User: The site on this target, a Bacillaceae protein involved in ribonucleotide reduction, features a loop tryptophan that several side chains of a 68-residue minibinder gather around.

Target: MSSGNTIVYYSMTGNTKAFAERFKAEGYEVVSVEHAEPSEPFTLFTPTYNFGEVPQPVREFLDKYEGLLTGVVAFGNRNWGAKFAQAGDLIAEVCEVPLLRKVEMRGTDEDYEYVKERINWQK

Starting binder: SAEDLNAEFRAEKEGMPQAVAKMSEADADEMERIFARQIEKYKDEPEASEILHEMYDEFLRLRRERNQ

Computed backbone of the complex, before any changes:
């Protein structure tokens, strides 16, 4: 399944949102899980909280829409060690989609270019 | 930025009761080591230091309560 042109994100502190919104300049539709009702394939951008867990709003969203999920980008903070961005590993395993990249905080330009290329390859 | 880091610490603090309730003893031991390292790392950053100490005190309280 191709990734489509939609990025769905969850962001509690603004880091994931800031990274995701960069993709608007490339023509992606960028929408929060709180407002998204996708009918086309989408990529998910999500932080990790509760020491390695998928945020509850993301879990609830995926309960409804995982059939359209094509990949995940996971965000976190390396200060938490082995639990860094673990939400991405959990989603990739459960939903059987690629984990495209683990990104720290707001990410770097290298992170942005890497994720952009990976999403484009799935189209 | 310092604001981004502080916000991430506060966000993690909000989920701590749920995390500690289900955390293995091995993971809890690792978390105490992580807190000790982060407190030392940010000892000269007043806001981060305050947040981390509050988190660590709460972590220890939660860990004690689950063990009765």
């Amino acid at each position: 399944m191709s990734s489509g042109n939609t990025i769905v994100y969850y962001s509690m502190t603004g880091n994931t949102k800031a990274f995701a919104e960069r993709f608007k300049a490339e023509g992606y539709e960028v929408v929060s899980v709180e407002h998204a009702e996708p009918s086309e394939p989408f990529t998910l951008f999500t932080p990790t909280y509760n020491f390695g867990e998928v945020p509850q709003p993301v879990r609830e969203f995926l309960d409804k829409y995982e059939g359209l999920l094509t990949g995940v980008v996971a965000f976190g903070n390396r200060n938490w060690g082995a639990k860094f961005a673990q939400a991405g590993d959990l989603i990739a395993e459960v939903c059987e989609v690629p984990l495209l990249r683990k990104v720290e905080m707001r990410g770097t330009d290298e992170d942005y270019e890497y994720v952009k290329e990976r999403i484009n390859w799935q189209k | 930025s310092a604001e981004d880091l502080n916000a991430e610490f506060r966000a993690e603090k909000e989920g701590m009761p749920q995390a500690v309730a289900k955390m293995s003893e091995a993971d809890a031991d690792e978390m105490e080591r992580i807190f000790a390292r982060q407190i030392e790392k940010y000892k000269d950053e007043p806001e981060a230091s305050e947040i981390l100490h509050e988190m660590y005190d709460e972590f220890l309280r939660l860990r004690r309560e689950r063990n009765q």

How do substitutions in the binder fare?

Advisor: All the structures and binding outcomes here come from computation, and none from measurement. Each mutant is built on the best design so far, the incumbent, and compared with it.

User: In the binder's second helix, Gln38 touches and hydrogen-bonds to the target's Asn79. What does Q38R do?

Advisor: The mutant is expected to be a weaker binder, and it has no reliable placement on the target. Arginine may be too long for this close polar contact.

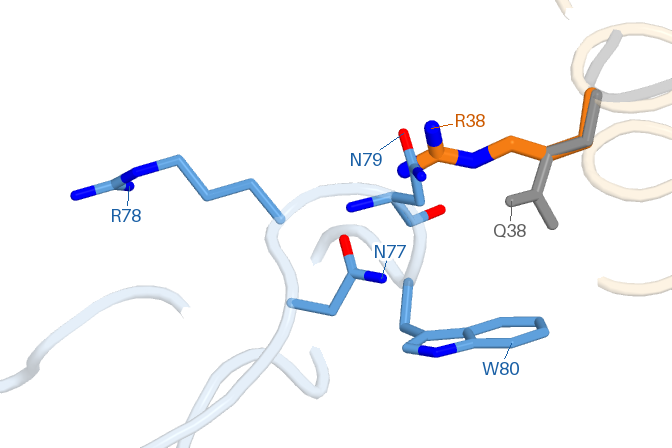
Q38R overlaid on the earlier design's pose near Asn79 and Trp80, with the old side chain gray, the new one orange and target residues blue. Here and below, any dashes link polar atoms that lie close in one sampled model; the text counts only contacts that most of the models share.

User: Ala7, in the first helix, rests against the target's Thr13. What about A7I?

Advisor: A weaker binder is expected, with an uncertain pose. A bulky, branched side chain probably crowds a spot where a methyl group fits.

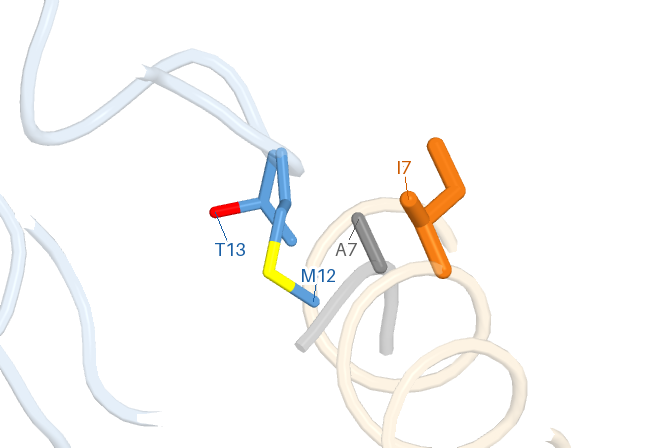
A7I beside the target's Met12 and Thr13.

User: Further along that helix, Glu12 lies against the target's Tyr49, Phe51 and Trp80 and hydrogen-bonds to the Phe51 backbone. And E12Y?

Advisor: It is expected to be a weaker binder, and no dependable pose emerges. Despite the aromatic neighbors, the position seems to need the carboxylate's bond to the backbone.

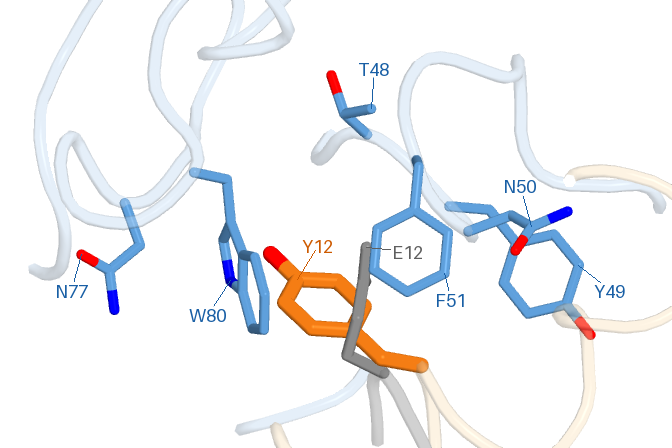
E12Y among the target's Tyr49, Asn50, Phe51 and Trp80.

User: M23G changes a loop methionine that contacts the target's Phe51. What happens?

Advisor: The prediction is a weaker binder whose position is unresolved. Glycine offers no side chain to cover the ring and may also loosen the loop.

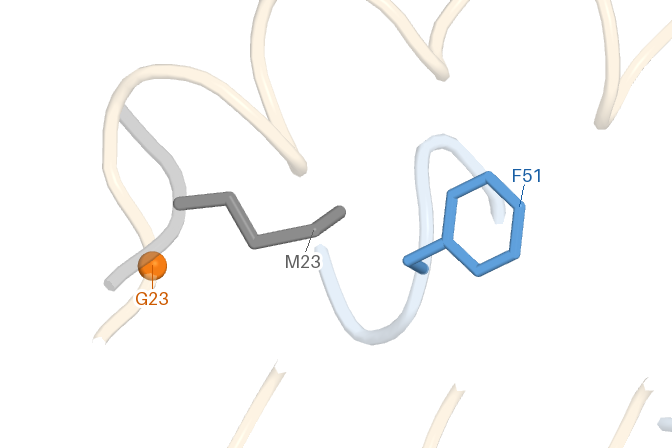
M23G next to the target's Phe51.

User: Leu5, in the first helix, only grazes the target's Asn77, Asn79 and Met105. How does L5V fare?

Advisor: It is expected to bind about equally well. Valine just brushes Met105, so the position likely contributes little. The starting design remains the incumbent.

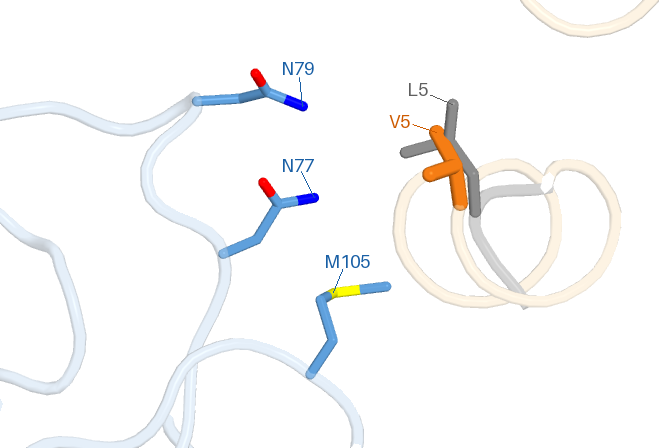
L5V near the target's Asn77, Asn79 and Met105.

User: Nearby, Glu8 hydrogen-bonds to the target's Thr13, Asn15 and Tyr49, and leans on Thr13 and Met105. What about E8L?

Advisor: This mutant is expected to be a weaker binder and cannot be placed with confidence. Leucine cannot accept hydrogen bonds, which presumably leaves those polar groups without a partner.

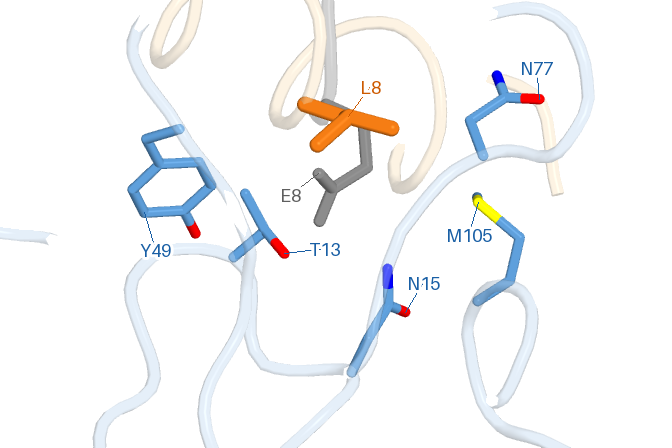
E8L with the target's Thr13, Asn15, Tyr49 and Met105.

User: Ile34, in the second helix, sits against the target's Trp80. What does I34E do?

Advisor: Expect a weaker binder, with no trustworthy pose. Burying a charge against the indole ring is probably costly.

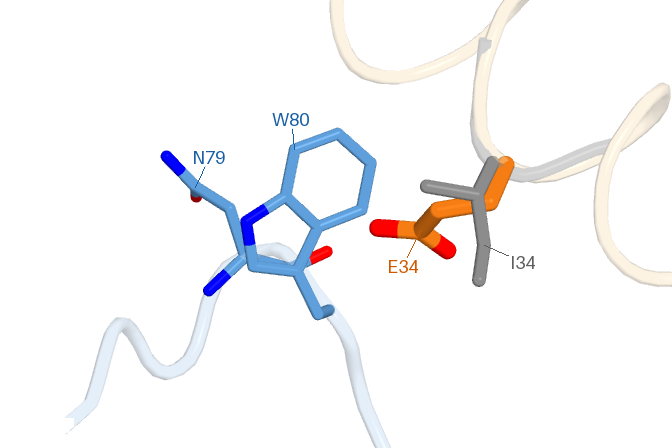
I34E overlaid on the earlier design's pose, by the target's Asn79 and Trp80.

User: Met55 reaches the same tryptophan from the third helix. And M55Q?

Advisor: It is expected to be a weaker binder, and its docking is unclear. Glutamine has a similar length, but its polar amide may suit the ring less than methionine's greasy tip.

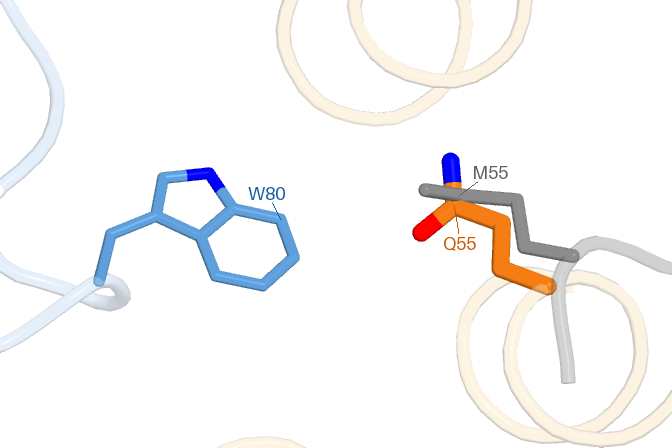
M55Q beside the target's Trp80.

User: What about M55Y, putting a ring at that Trp80 contact?

Advisor: Again the model points to a weaker binder with no settled pose. Taken together, these mutants suggest the space favors something both nonpolar and flexible.

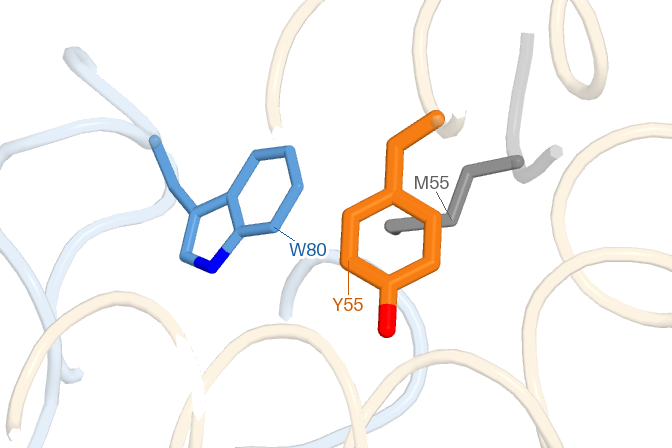
M55Y beside the target's Trp80.

User: Back at Gln38, with its hydrogen bond to the target's Asn79, what does Q38N do?

Advisor: This one is expected to be a much stronger binder, and it becomes the incumbent. Asn38 still touches Asn79 and now bonds to its backbone. The binder's Phe9 gains contact with Asn79, and its Glu12 with the target's Asn50. The shorter amide may let the loop settle closer, which would also fit the result with the longer arginine.

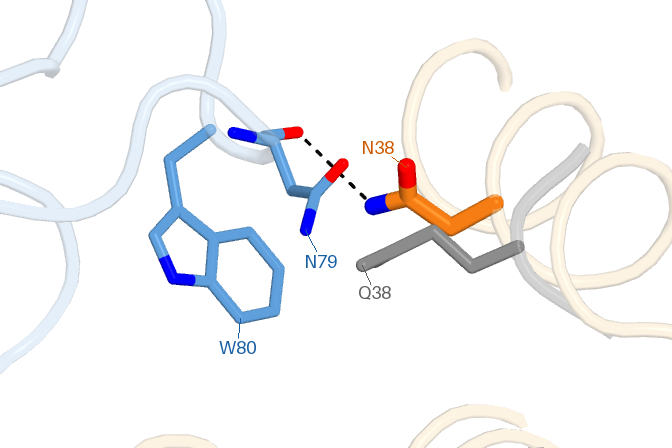
Q38N with the target's Asn79 and Trp80.

User: Glu12 now touches the target's Tyr49, Asn50, Phe51 and Trp80, and bonds to the backbone of Asn50 and Phe51. What about E12L?

Advisor: A much weaker binder is expected, lacking any reliable pose. Like tyrosine, leucine probably cannot replace the carboxylate's hold on the backbone.

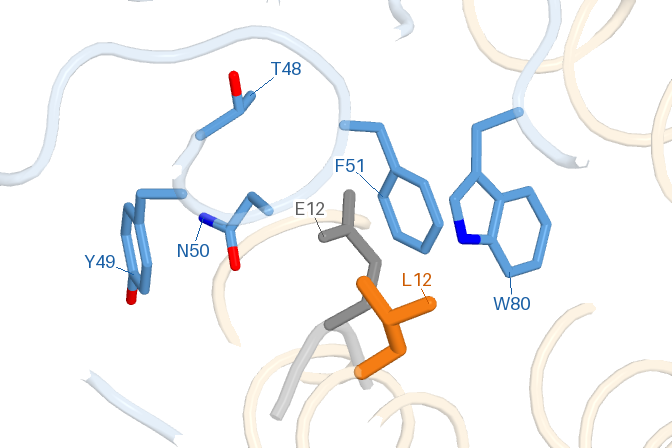
E12L among the target's Tyr49, Asn50, Phe51 and Trp80.

User: Met31, in the second helix, contacts the target's Phe51 and Trp80. How does M31E fare?

Advisor: It is expected to be a far weaker binder, with its placement in doubt. The likely cost is a charge set between aromatic rings, where water has little access.

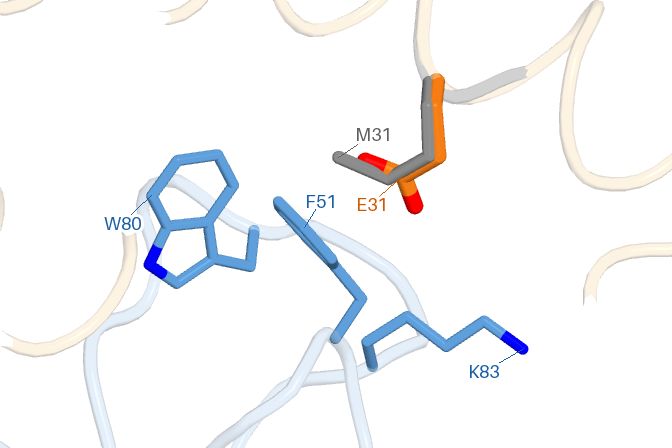
M31E overlaid on the earlier design's pose, near the target's Phe51, Trp80 and Lys83.

User: Lys41, in the same helix, hydrogen-bonds to the target's Asn79. And K41Q?

Advisor: The mutant is expected to be a much weaker binder. Gln41 hardly reaches Asn79, and the binder also loses contact from Glu12 to Asn50 and from Lys22 to Glu53. Lysine's reach may help seat the whole interface.

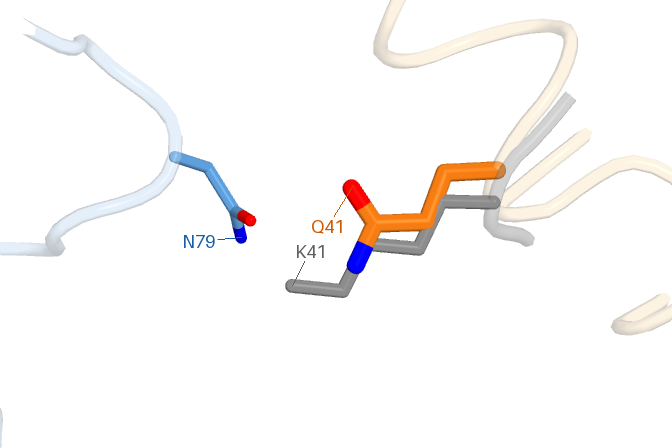
K41Q beside the target's Asn79.

User: What does I34L do where isoleucine meets the target's Trp80?

Advisor: It is expected to be a stronger binder and takes over as incumbent, keeping Q38N. Leu34 touches the same tryptophan, so the contacts do not explain the gain. Leucine stays nonpolar, unlike glutamate, and its greater preference for helices may help.

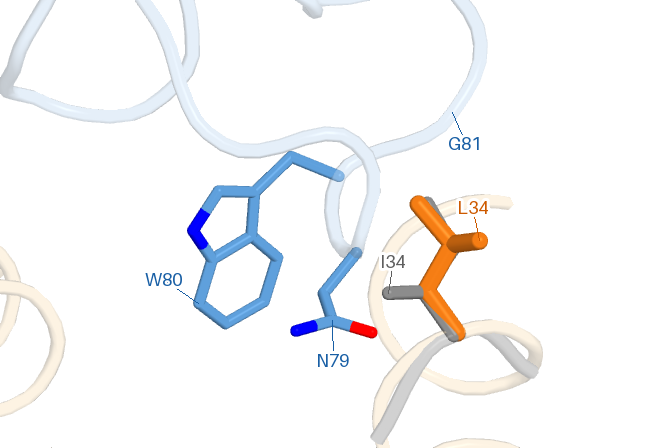
I34L near the target's Asn79, Trp80 and Gly81.

User: Its neighbor Phe35 lies against the target's Phe51 and Trp80. What about F35L?

Advisor: A stronger binder is expected, so F35L joins Q38N and I34L in the incumbent. Leu35 keeps only the Trp80 contact. The target's Phe51 leaves the binder's Glu12, Met16 and Ala19 side chains and meets Asp27, Glu30 and Leu34. The smaller residue plausibly makes room for that ring against the second helix.

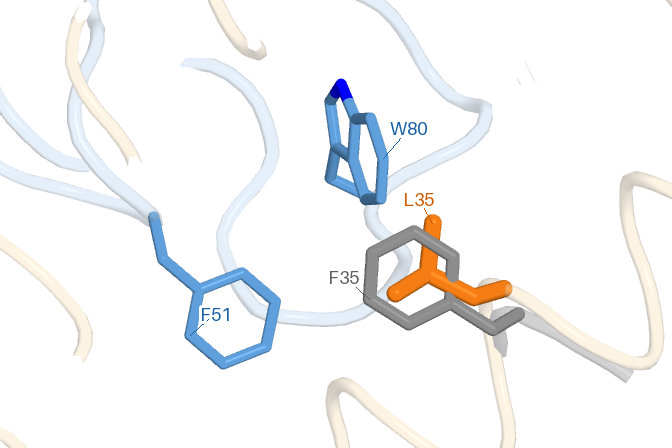
F35L with the target's Phe51 and Trp80.

User: In this incumbent, Glu12 touches the target's Tyr49 and Trp80 and bonds to the Asn50 and Phe51 backbone. What does E12L do here?

Advisor: Here it is expected to be a much weaker binder. Leu12 touches Asn50 and Trp80 but makes no backbone bonds. The binder's Gly15 gains a backbone bond to Asn50 and Met31 meets Trp80, while Glu8 loses Tyr49 and Phe9 loses Asn79. The new contacts apparently cannot make up for the carboxylate.

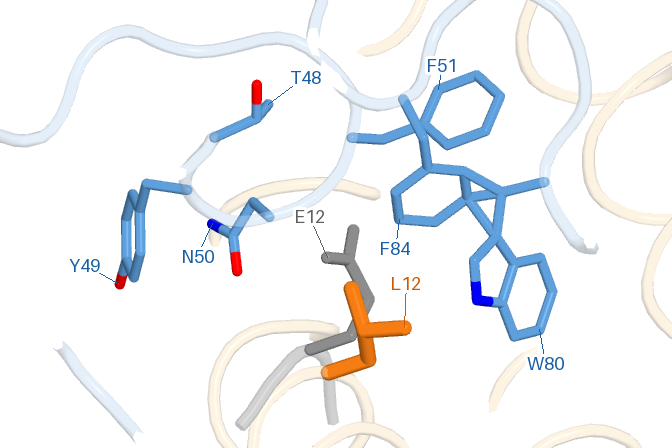
E12L near the target's Tyr49, Asn50, Phe51, Trp80 and Phe84.

User: Lys22, in the first helix, forms a salt bridge with the target's Glu53. And K22T?

Advisor: Predicted binding is essentially unchanged, so the incumbent stays. Thr22 only skims Glu53, suggesting the bridge adds little, as is common for ion pairs exposed to water.

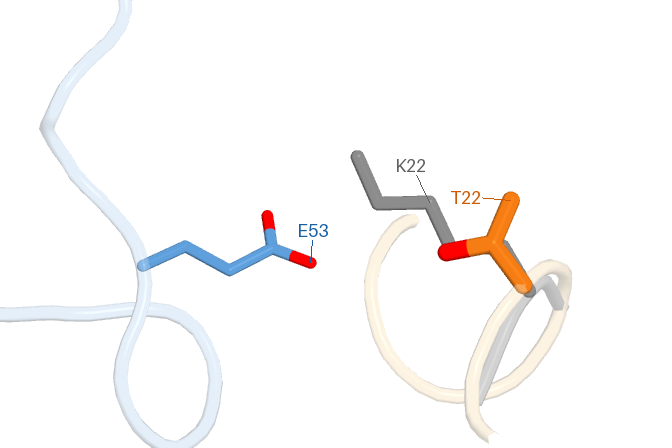
K22T beside the target's Glu53.

User: Which design comes out best?

Advisor: The one carrying I34L, F35L and Q38N. It is expected to be a much stronger binder than the start, and its interface is modelled with confidence.

Final binder: SAEDLNAEFRAEKEGMPQAVAKMSEADADEMERLLARNIEKYKDEPEASEILHEMYDEFLRLRRERNQ

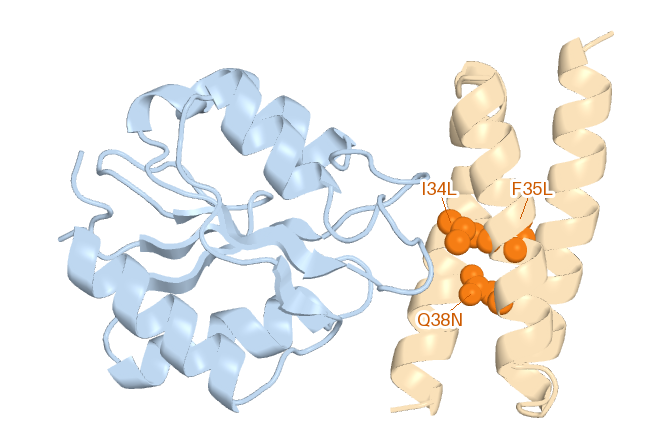
The final complex, with the target pale blue, the binder pale orange and the side chains that differ from the start as orange spheres.

User: So what does this target want from a binder?

Advisor: The predictions favor nonpolar, aliphatic cover for the target's Phe51 and Trp80, from methionine at binder positions 23, 31 and 55 and leucine at 34 and 35. Around that patch they favor well-placed hydrogen bonds: Glu8 to the target's Thr13, Asn15 and Tyr49, Glu12 to the Asn50 and Phe51 backbone, and a short Asn38 and a long Lys41 to Asn79.

They disfavor acidic side chains at 31 or 34, glutamine or tyrosine at 55, glycine at 23, extra bulk at 7 or 38, glutamine at 41, and trading Glu8 or Glu12 for a hydrophobic residue. Positions 5 and 22 appear tolerant, though each has only one substitution to judge by.